Minibinder variants against a Micrococcales PI-PLC Y-box domain-containing protein

A leucine at the end of a target helix, met by aromatic, aliphatic and arginine side chains from the binder, marks the binding site on this PI-PLC Y-box domain-containing protein from Micrococcales. The binder is an 85-residue, three-helix minibinder. All structures and effects on binding described here come from computation, not measurement.

Target sequence: MPIVYVHGVAVRDDDPDLARRAKPLGEVPWPTIEAHLREHVAPAVSDDPEGVPVLRVYWGDLGARFAWGGRSLVSRPGNPAGVPAAAVEGVARAQDAVADLAEETTSAPGSGSPASELSASSAGPSAGQADPPASDRIGLRERGIRGLSRTVTALRRPFEDFVPVFIGDVLTYVATRGTADAPGPIVQRVLDGLEVASFAAHSLGEPLVVLTHSMGGQIVYDVLTHFLPRMPELHDVRVDFWCAAASQVGFFEELGLFLESDPDRGPHEGDPSGGLTPMPSEQFLGGWWNVWDHSDLLSFRAAGILDGINDSAFFASGSLATDHNKYLVQPEFYRLFAERVRASLAARER

Starting binder sequence: SFEEDRLIRALYRNAIKAFVKWVETGDVGYLEEARRLLIEAYERNTIIVNAPDLDDSRPSDFVQFVLSLFIDQMLEIVEELLEQQ

Here is the predicted structure of the unmutated complex.
């Protein structure tokens, strides 16, 4: 009976500078996650919890090599992951705009949106190389962000250090994931981990349980919906229960970013309810618990998108700056996870 | 409207696809295509998130706010990559 963990973005075992810069949203140390899984979840799946294989699928070394503007190619030390300077400035301006909106919302609701920030885009001199590069765009984006709700108020801190690395790892995954004919290296790491875990699960007659964090959920979703169904050598691999913590699966499906996404699905004129996306096949997935937090801007509900998914809010700490990772240090999260595993297995015995 | 939301999502998805083709080929034309698509997505989505009747407590409007941040960030990355070409 194995437990498999797939980490999210900004996890780099061999790059302590990146790990330090992303620390508010970075990896909770693996020994901490492993200890909670062994203490709380292993007893839910086996009469011999100490014999449970607990596996980490590491893919961070395969993360964004070109999304940081060629950082692996001689970016300056201390530039966060090779992120362009304009992106870093855009993040900082977004954070300031969010803080300003939070103060304005508290004191003066309902004001219109003046166009004063747009005036910076006009009437520049015709100086040679002096075209303002990103500042006019930053001005437009700052106005859009100033219209944002309180739900993005805490984006400030993690946005400064995390969003460029997050976008970089997303682009790297989508660009390199491959297809079932030629799986990319990130997908192959997850397939290898699931194959090892599936062998152990079959040998012991015990369930395979998966925990994903953040973008780890999107990788597993592509595996369940595209790769496993098209790879006959892996048709015996089944995830009996999947907990997706802080995932962006719903957001990815809304954008049509999965290999199996149907861009015609969802609400449209004449059918505002739209069709829901079917769950992954029961051949490959037994149960799925999607966990999100009202205070985590990078966690998304999936119940309005995927037909019959079990979607739960979890209150980690109430800070958007830290909640994206705080699920994984909370003993209560793992107790709830174990409870959901036990309930799922009990329902199958009937 | 639902059709405008679909158009913005299609623009962003197609910008990612163009970016992927640039990674695969090295052809700068795909980066330029990604840039064009991101600019249009940004302009259209900015109109939506600044609308006076926007209700940011609704889940679909919240997604549009988050999408505007991602479009902006990807556009900055693509423009920096174009300057390096």

That leucine is target Leu255, which forms a hydrophobic surface with Phe251, Ile167 and Leu171. Binder helices 1 and 3 cover it. Each mutant is built on and compared with the working design, the best variant so far.

Replacing binder Glu24 with His is predicted to be strongly advantageous. The helix 1 glutamate has no stable partner, whereas histidine rests against target Val98 and hydrogen bonds to the backbone of target Ala175, which may anchor this end of the helix. The binder also shifts, bringing helix 2 against target Ile145 and breaking the salt bridge from its Glu76 to target Arg141. This mutant becomes the working design.

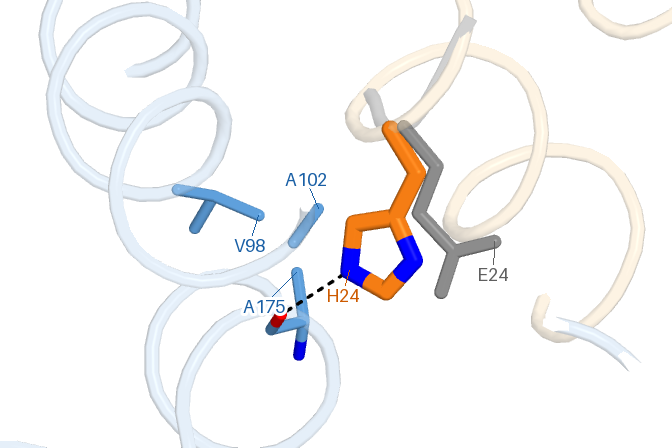
Glu24 to His, with the old side chain gray, the new one orange, and target Val98, Ala102 and Ala175 blue. Throughout, dashed lines are the polar contacts of just the one model drawn; the discussion ignores those that don't recur across predictions.

Glu83 to Arg, in binder helix 3, is predicted to be severely damaging. Neither residue holds a target contact, so any explanation is indirect. The charge reversal may drive the accompanying shift, in which binder Tyr42 loses its packing against target Leu140 and Ile145. Glu83 stays.

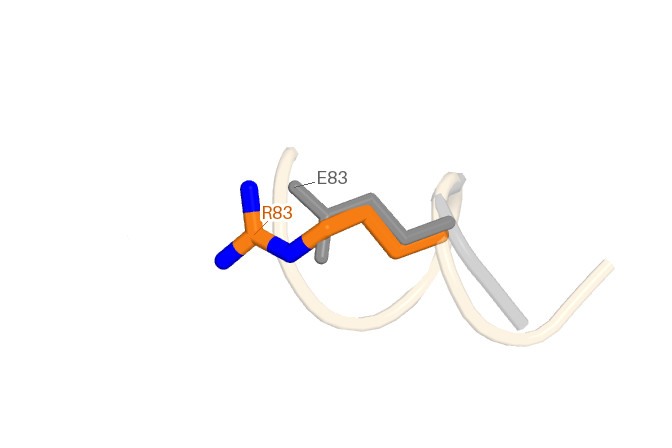
Glu83 to Arg, with no target residue near enough to draw.

Phe62 to Lys in helix 3 is predicted to be tolerated, without a gain. Lysine keeps the ring's contacts with target Leu297 and Phe300 and adds hydrogen bonds to the target backbone at Asp296 and Ser299. These bonds may just offset the lost aromatic surface. The working design is unchanged.

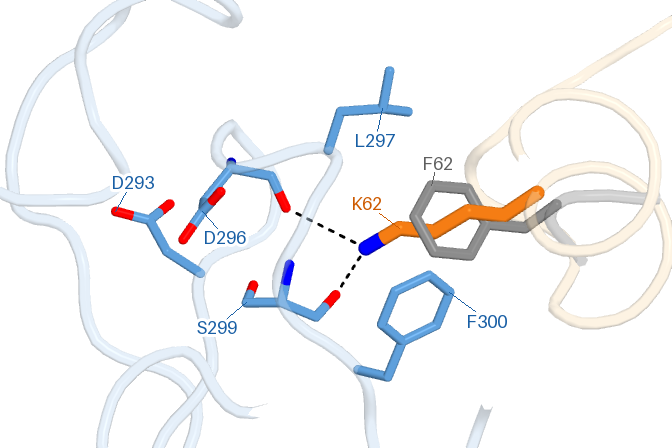
Phe62 to Lys beside target Asp296, Leu297, Ser299 and Phe300.

Lengthening binder Asp72 to Glu is predicted to be neutral. Aspartate forms salt bridges with target Arg137 and Arg156, while glutamate keeps only the latter, suggesting that the Arg137 pairing adds little. The replacement is not kept.

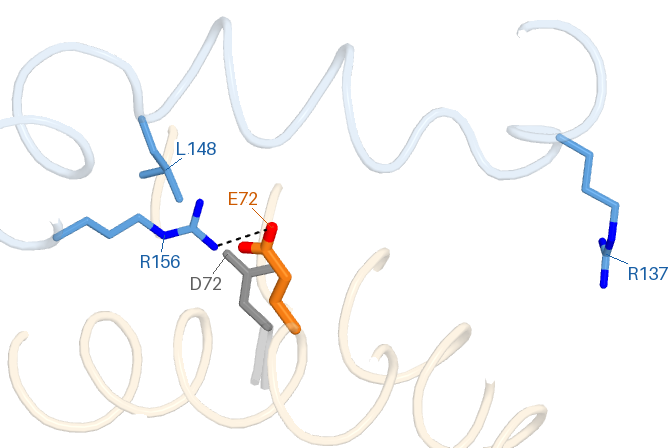
Asp72 to Glu near target Arg137, Leu148 and Arg156.

Together, Glu3 to Lys and Ile77 to Thr are predicted to be highly damaging. Lysine in helix 1 removes a like-charge pairing with target Glu269 but hardly reaches that residue. In helix 3, threonine contacts target Trp68, where isoleucine lay against target Ile167. Lost packing at either position could be responsible, and both replacements are dropped.

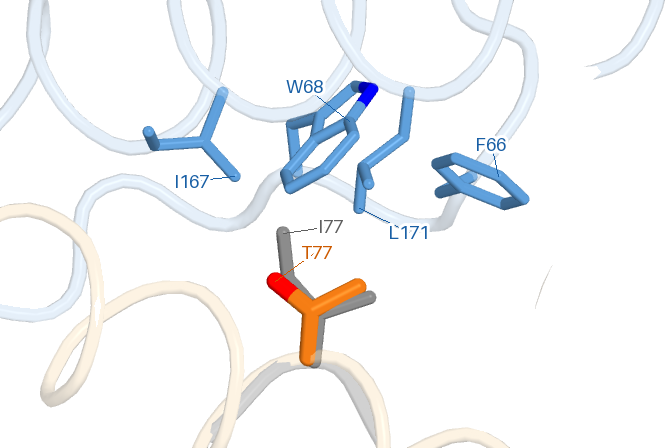
Ile77 to Thr with target Phe66, Trp68, Ile167 and Leu171.

The mutant combining Arg6 to Tyr and Val23 to Asn is predicted to be very damaging too. Binder Arg6 hydrogen bonds to the target loop backbone at Pro263, Gly266 and Pro267, whereas tyrosine only grazes Pro267. Valine sits against target Gln95 and Ala175, and asparagine merely brushes Ala175. Both ends of helix 1 lose contacts, so the blame cannot be divided. Neither change is kept.

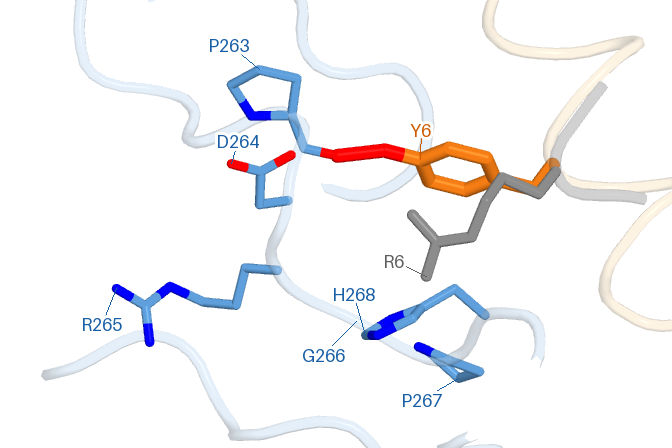
Arg6 to Tyr beside target Pro263 through His268.

Tyr12 to Phe in helix 1 is predicted to be tolerated. Either ring lies against target Leu255, so the hydroxyl appears dispensable. With no improvement, tyrosine remains.

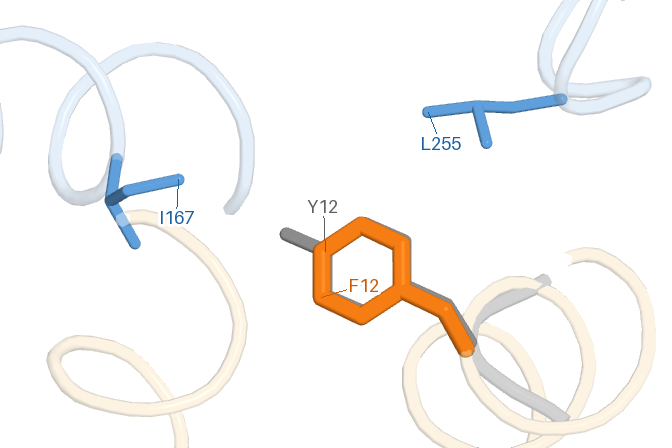
Tyr12 to Phe with target Ile167 and Leu255.

For Val28 to Tyr in helix 2, the prediction is essentially no change. Neither side chain engages the target, which probably explains why the larger ring makes no difference. Valine is retained.

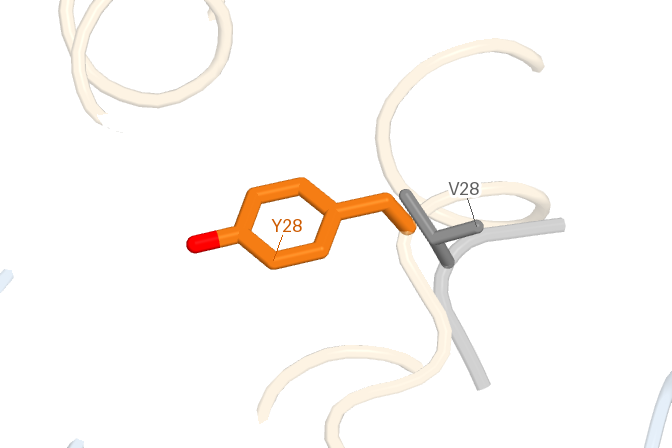
Val28 to Tyr, with no target residue within drawing range.

Met74 to Thr in helix 3 is predicted to be advantageous and enters the working design. Both residues touch target Leu171, and the shifted binder loses some packing elsewhere, so the contacts do not readily explain the gain. One possible contribution is that binder Arg35 no longer lies near the like charge of target Arg143.

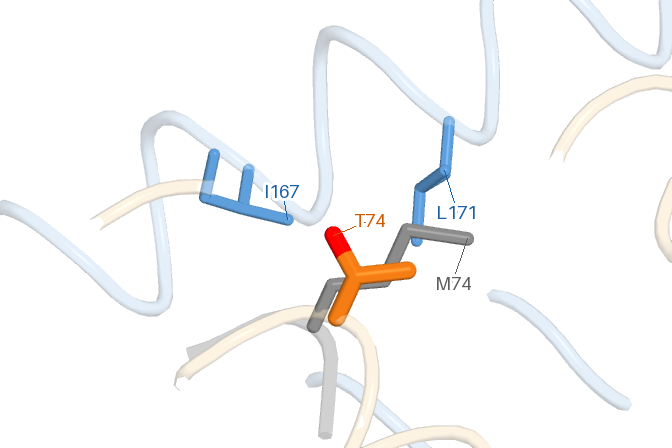
Met74 to Thr next to target Ile167 and Leu171.

Pairing Thr46 to Met with Val49 to Gln is predicted to be damaging. These helix 2 positions have no lasting target contact before or after, and although the binder moves, its Phe65 actually gains contact with target Leu297. The loss is unexplained, and the pair is set aside.

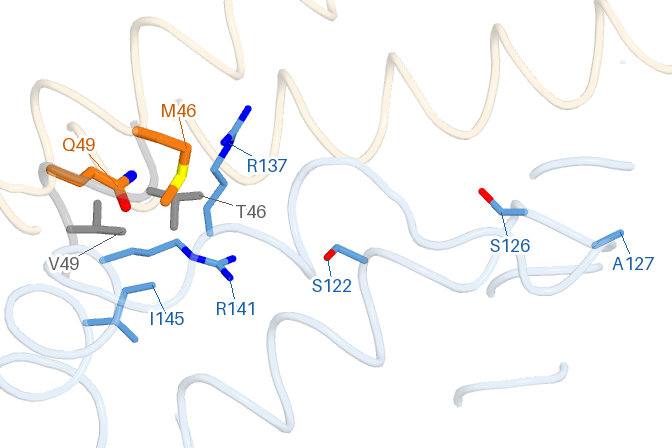
Thr46 to Met and Val49 to Gln, with target residues including Arg137, Arg141 and Ile145.

Asp72 to Tyr is predicted to be tolerated, though it is not adopted. The salt bridge to target Arg156 disappears and tyrosine finds no steady partner. Taken with the glutamate mutant, this suggests that charge pairing at binder position 72 contributes little.

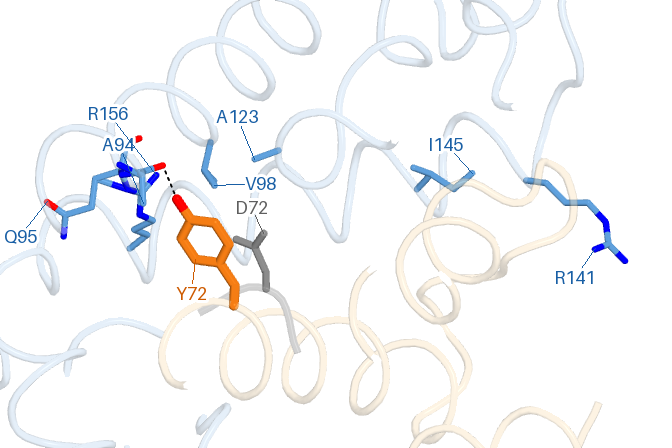
Asp72 to Tyr, with target residues including Arg141, Ile145 and Arg156.

Changing Phe70 to Tyr in helix 3 is predicted to be neutral. Both rings nestle against target Phe166, Ile167 and Phe251, so this hydrophobic patch seems to accept a hydroxyl without rewarding it. Phenylalanine stays.

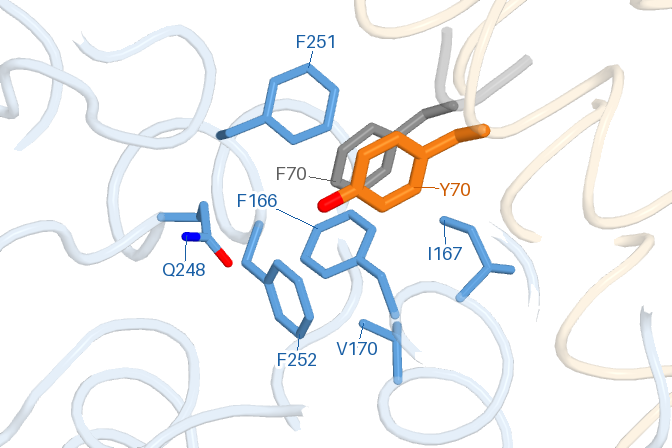
Phe70 to Tyr among target Phe166, Ile167, Val170 and Phe251.

Val23 to Ser with Thr74 to Ile is predicted to be severely damaging. Serine gives up valine's packing against target Gln95 and scarcely reaches target Ala175, while isoleucine keeps target Leu171 and adds Ile167. Both mutants with a polar residue at binder position 23 fare badly, which hints that valine matters, but neither isolates it. Extra bulk at position 74 could also hurt. The working design keeps Val23 and Thr74.

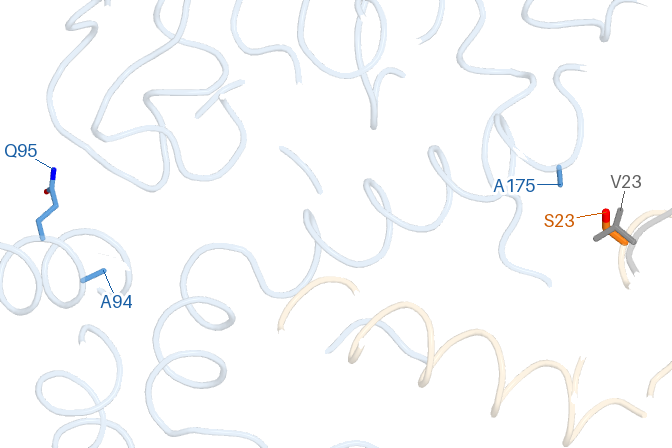
Val23 to Ser near target Ala94, Gln95 and Ala175.

In the binder loop before helix 3, Leu54 to His is predicted to be tolerated. Neither residue makes a persistent target contact, consistent with a position outside the interface. Leucine remains.

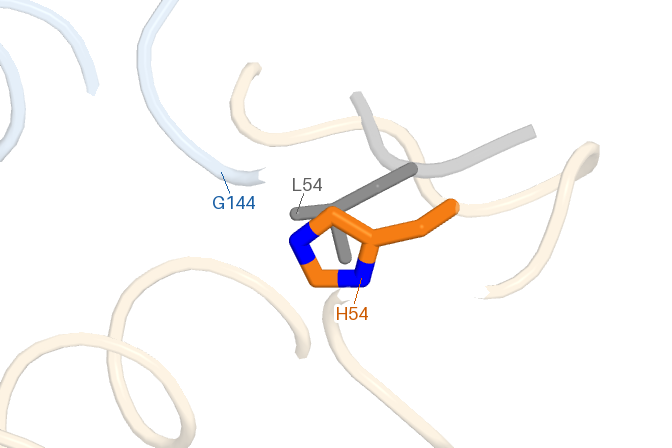
Leu54 to His with target Gly144.

Phe19 to Tyr together with Phe62 to Lys is predicted to be advantageous, and both are carried forward. Tyrosine in helix 1 keeps the contact with target Leu171 but loses Ala175. Lysine again bonds to the target backbone at Asp296 and Ser299 while lying along Leu297, a role suited to its amino tip and aliphatic stem. Since lysine alone is neutral in an earlier working design, the gain may come from tyrosine, the combination or the changed background.

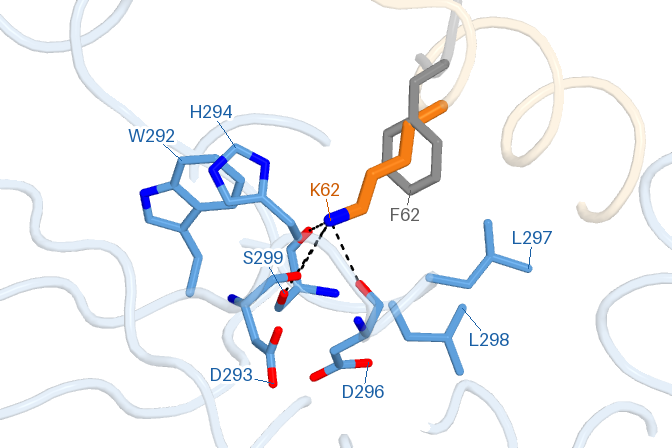
Phe62 to Lys, with target residues including Asp296, Leu297 and Ser299.

The loop replacement Asp56 to Val is predicted to be advantageous. Aspartate has no stable contact in the working design, whereas valine settles against target Leu155 and Leu297, plausibly a better match for these nonpolar neighbours. As the binder shifts, its Val49 meets target Val152 and its Asn50 engages target Gly147 and Leu148, although its Ile77 leaves target Ile167. Val56 joins the working design.

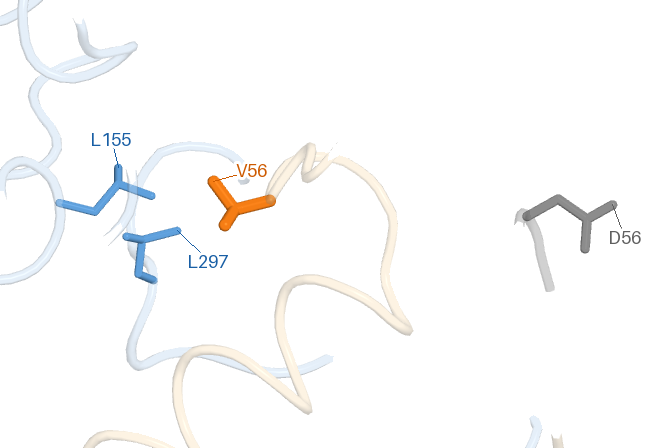
Asp56 to Val with target Leu155 and Leu297.

Glu43 to Tyr in helix 2 is predicted to be neutral and is not kept. In this pose neither side chain has a steady hold on the target, so the ring seems to have nothing to add.

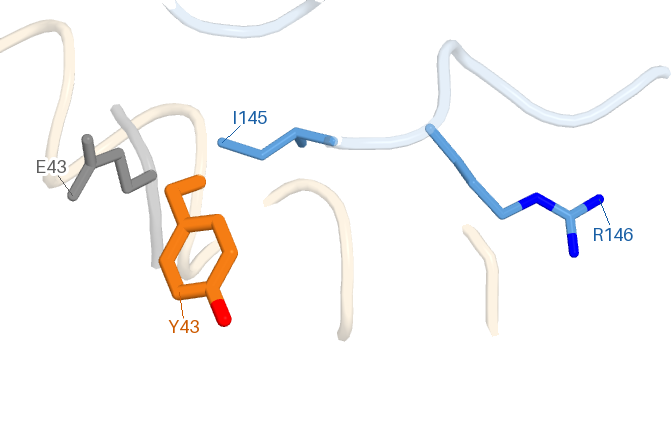
Glu43 to Tyr near target Ile145 and Arg146.

The best design overall carries Phe19 to Tyr, Glu24 to His, Asp56 to Val, Phe62 to Lys and Met74 to Thr. It is predicted to be far better than the start, and its interface is modelled with confidence.

Final binder sequence: SFEEDRLIRALYRNAIKAYVKWVHTGDVGYLEEARRLLIEAYERNTIIVNAPDLDVSRPSDKVQFVLSLFIDQTLEIVEELLEQQ

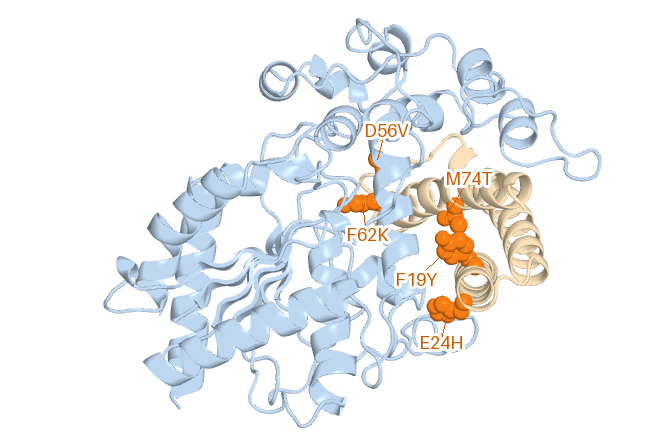
The final complex, with the target pale blue, the binder pale orange and side chains that differ from the start as orange spheres.

For this target, the predictions favor a hydrophobic centre with hydrogen bonds to the target backbone around its rim. Aromatic rings at binder positions 12 and 70, either Phe or Tyr, cover target Leu255 and the Phe166, Ile167 and Phe251 patch. Valine at binder position 56 reaches target Leu155 and Leu297, and threonine is preferred to methionine at 74, beside target Leu171. At the rim, the favored binder residues are Arg6, His24 and Lys62, the last in company with Tyr19.

Binder positions 28, 43, 54 and 72 appear permissive for the replacements tried. The predictions disfavor arginine at 83 and Met46 with Gln49, even though these residues make no steady target contact. They also argue against losing Arg6 or placing polar residues at 23 and 77, with the caution that this evidence comes only from paired replacements.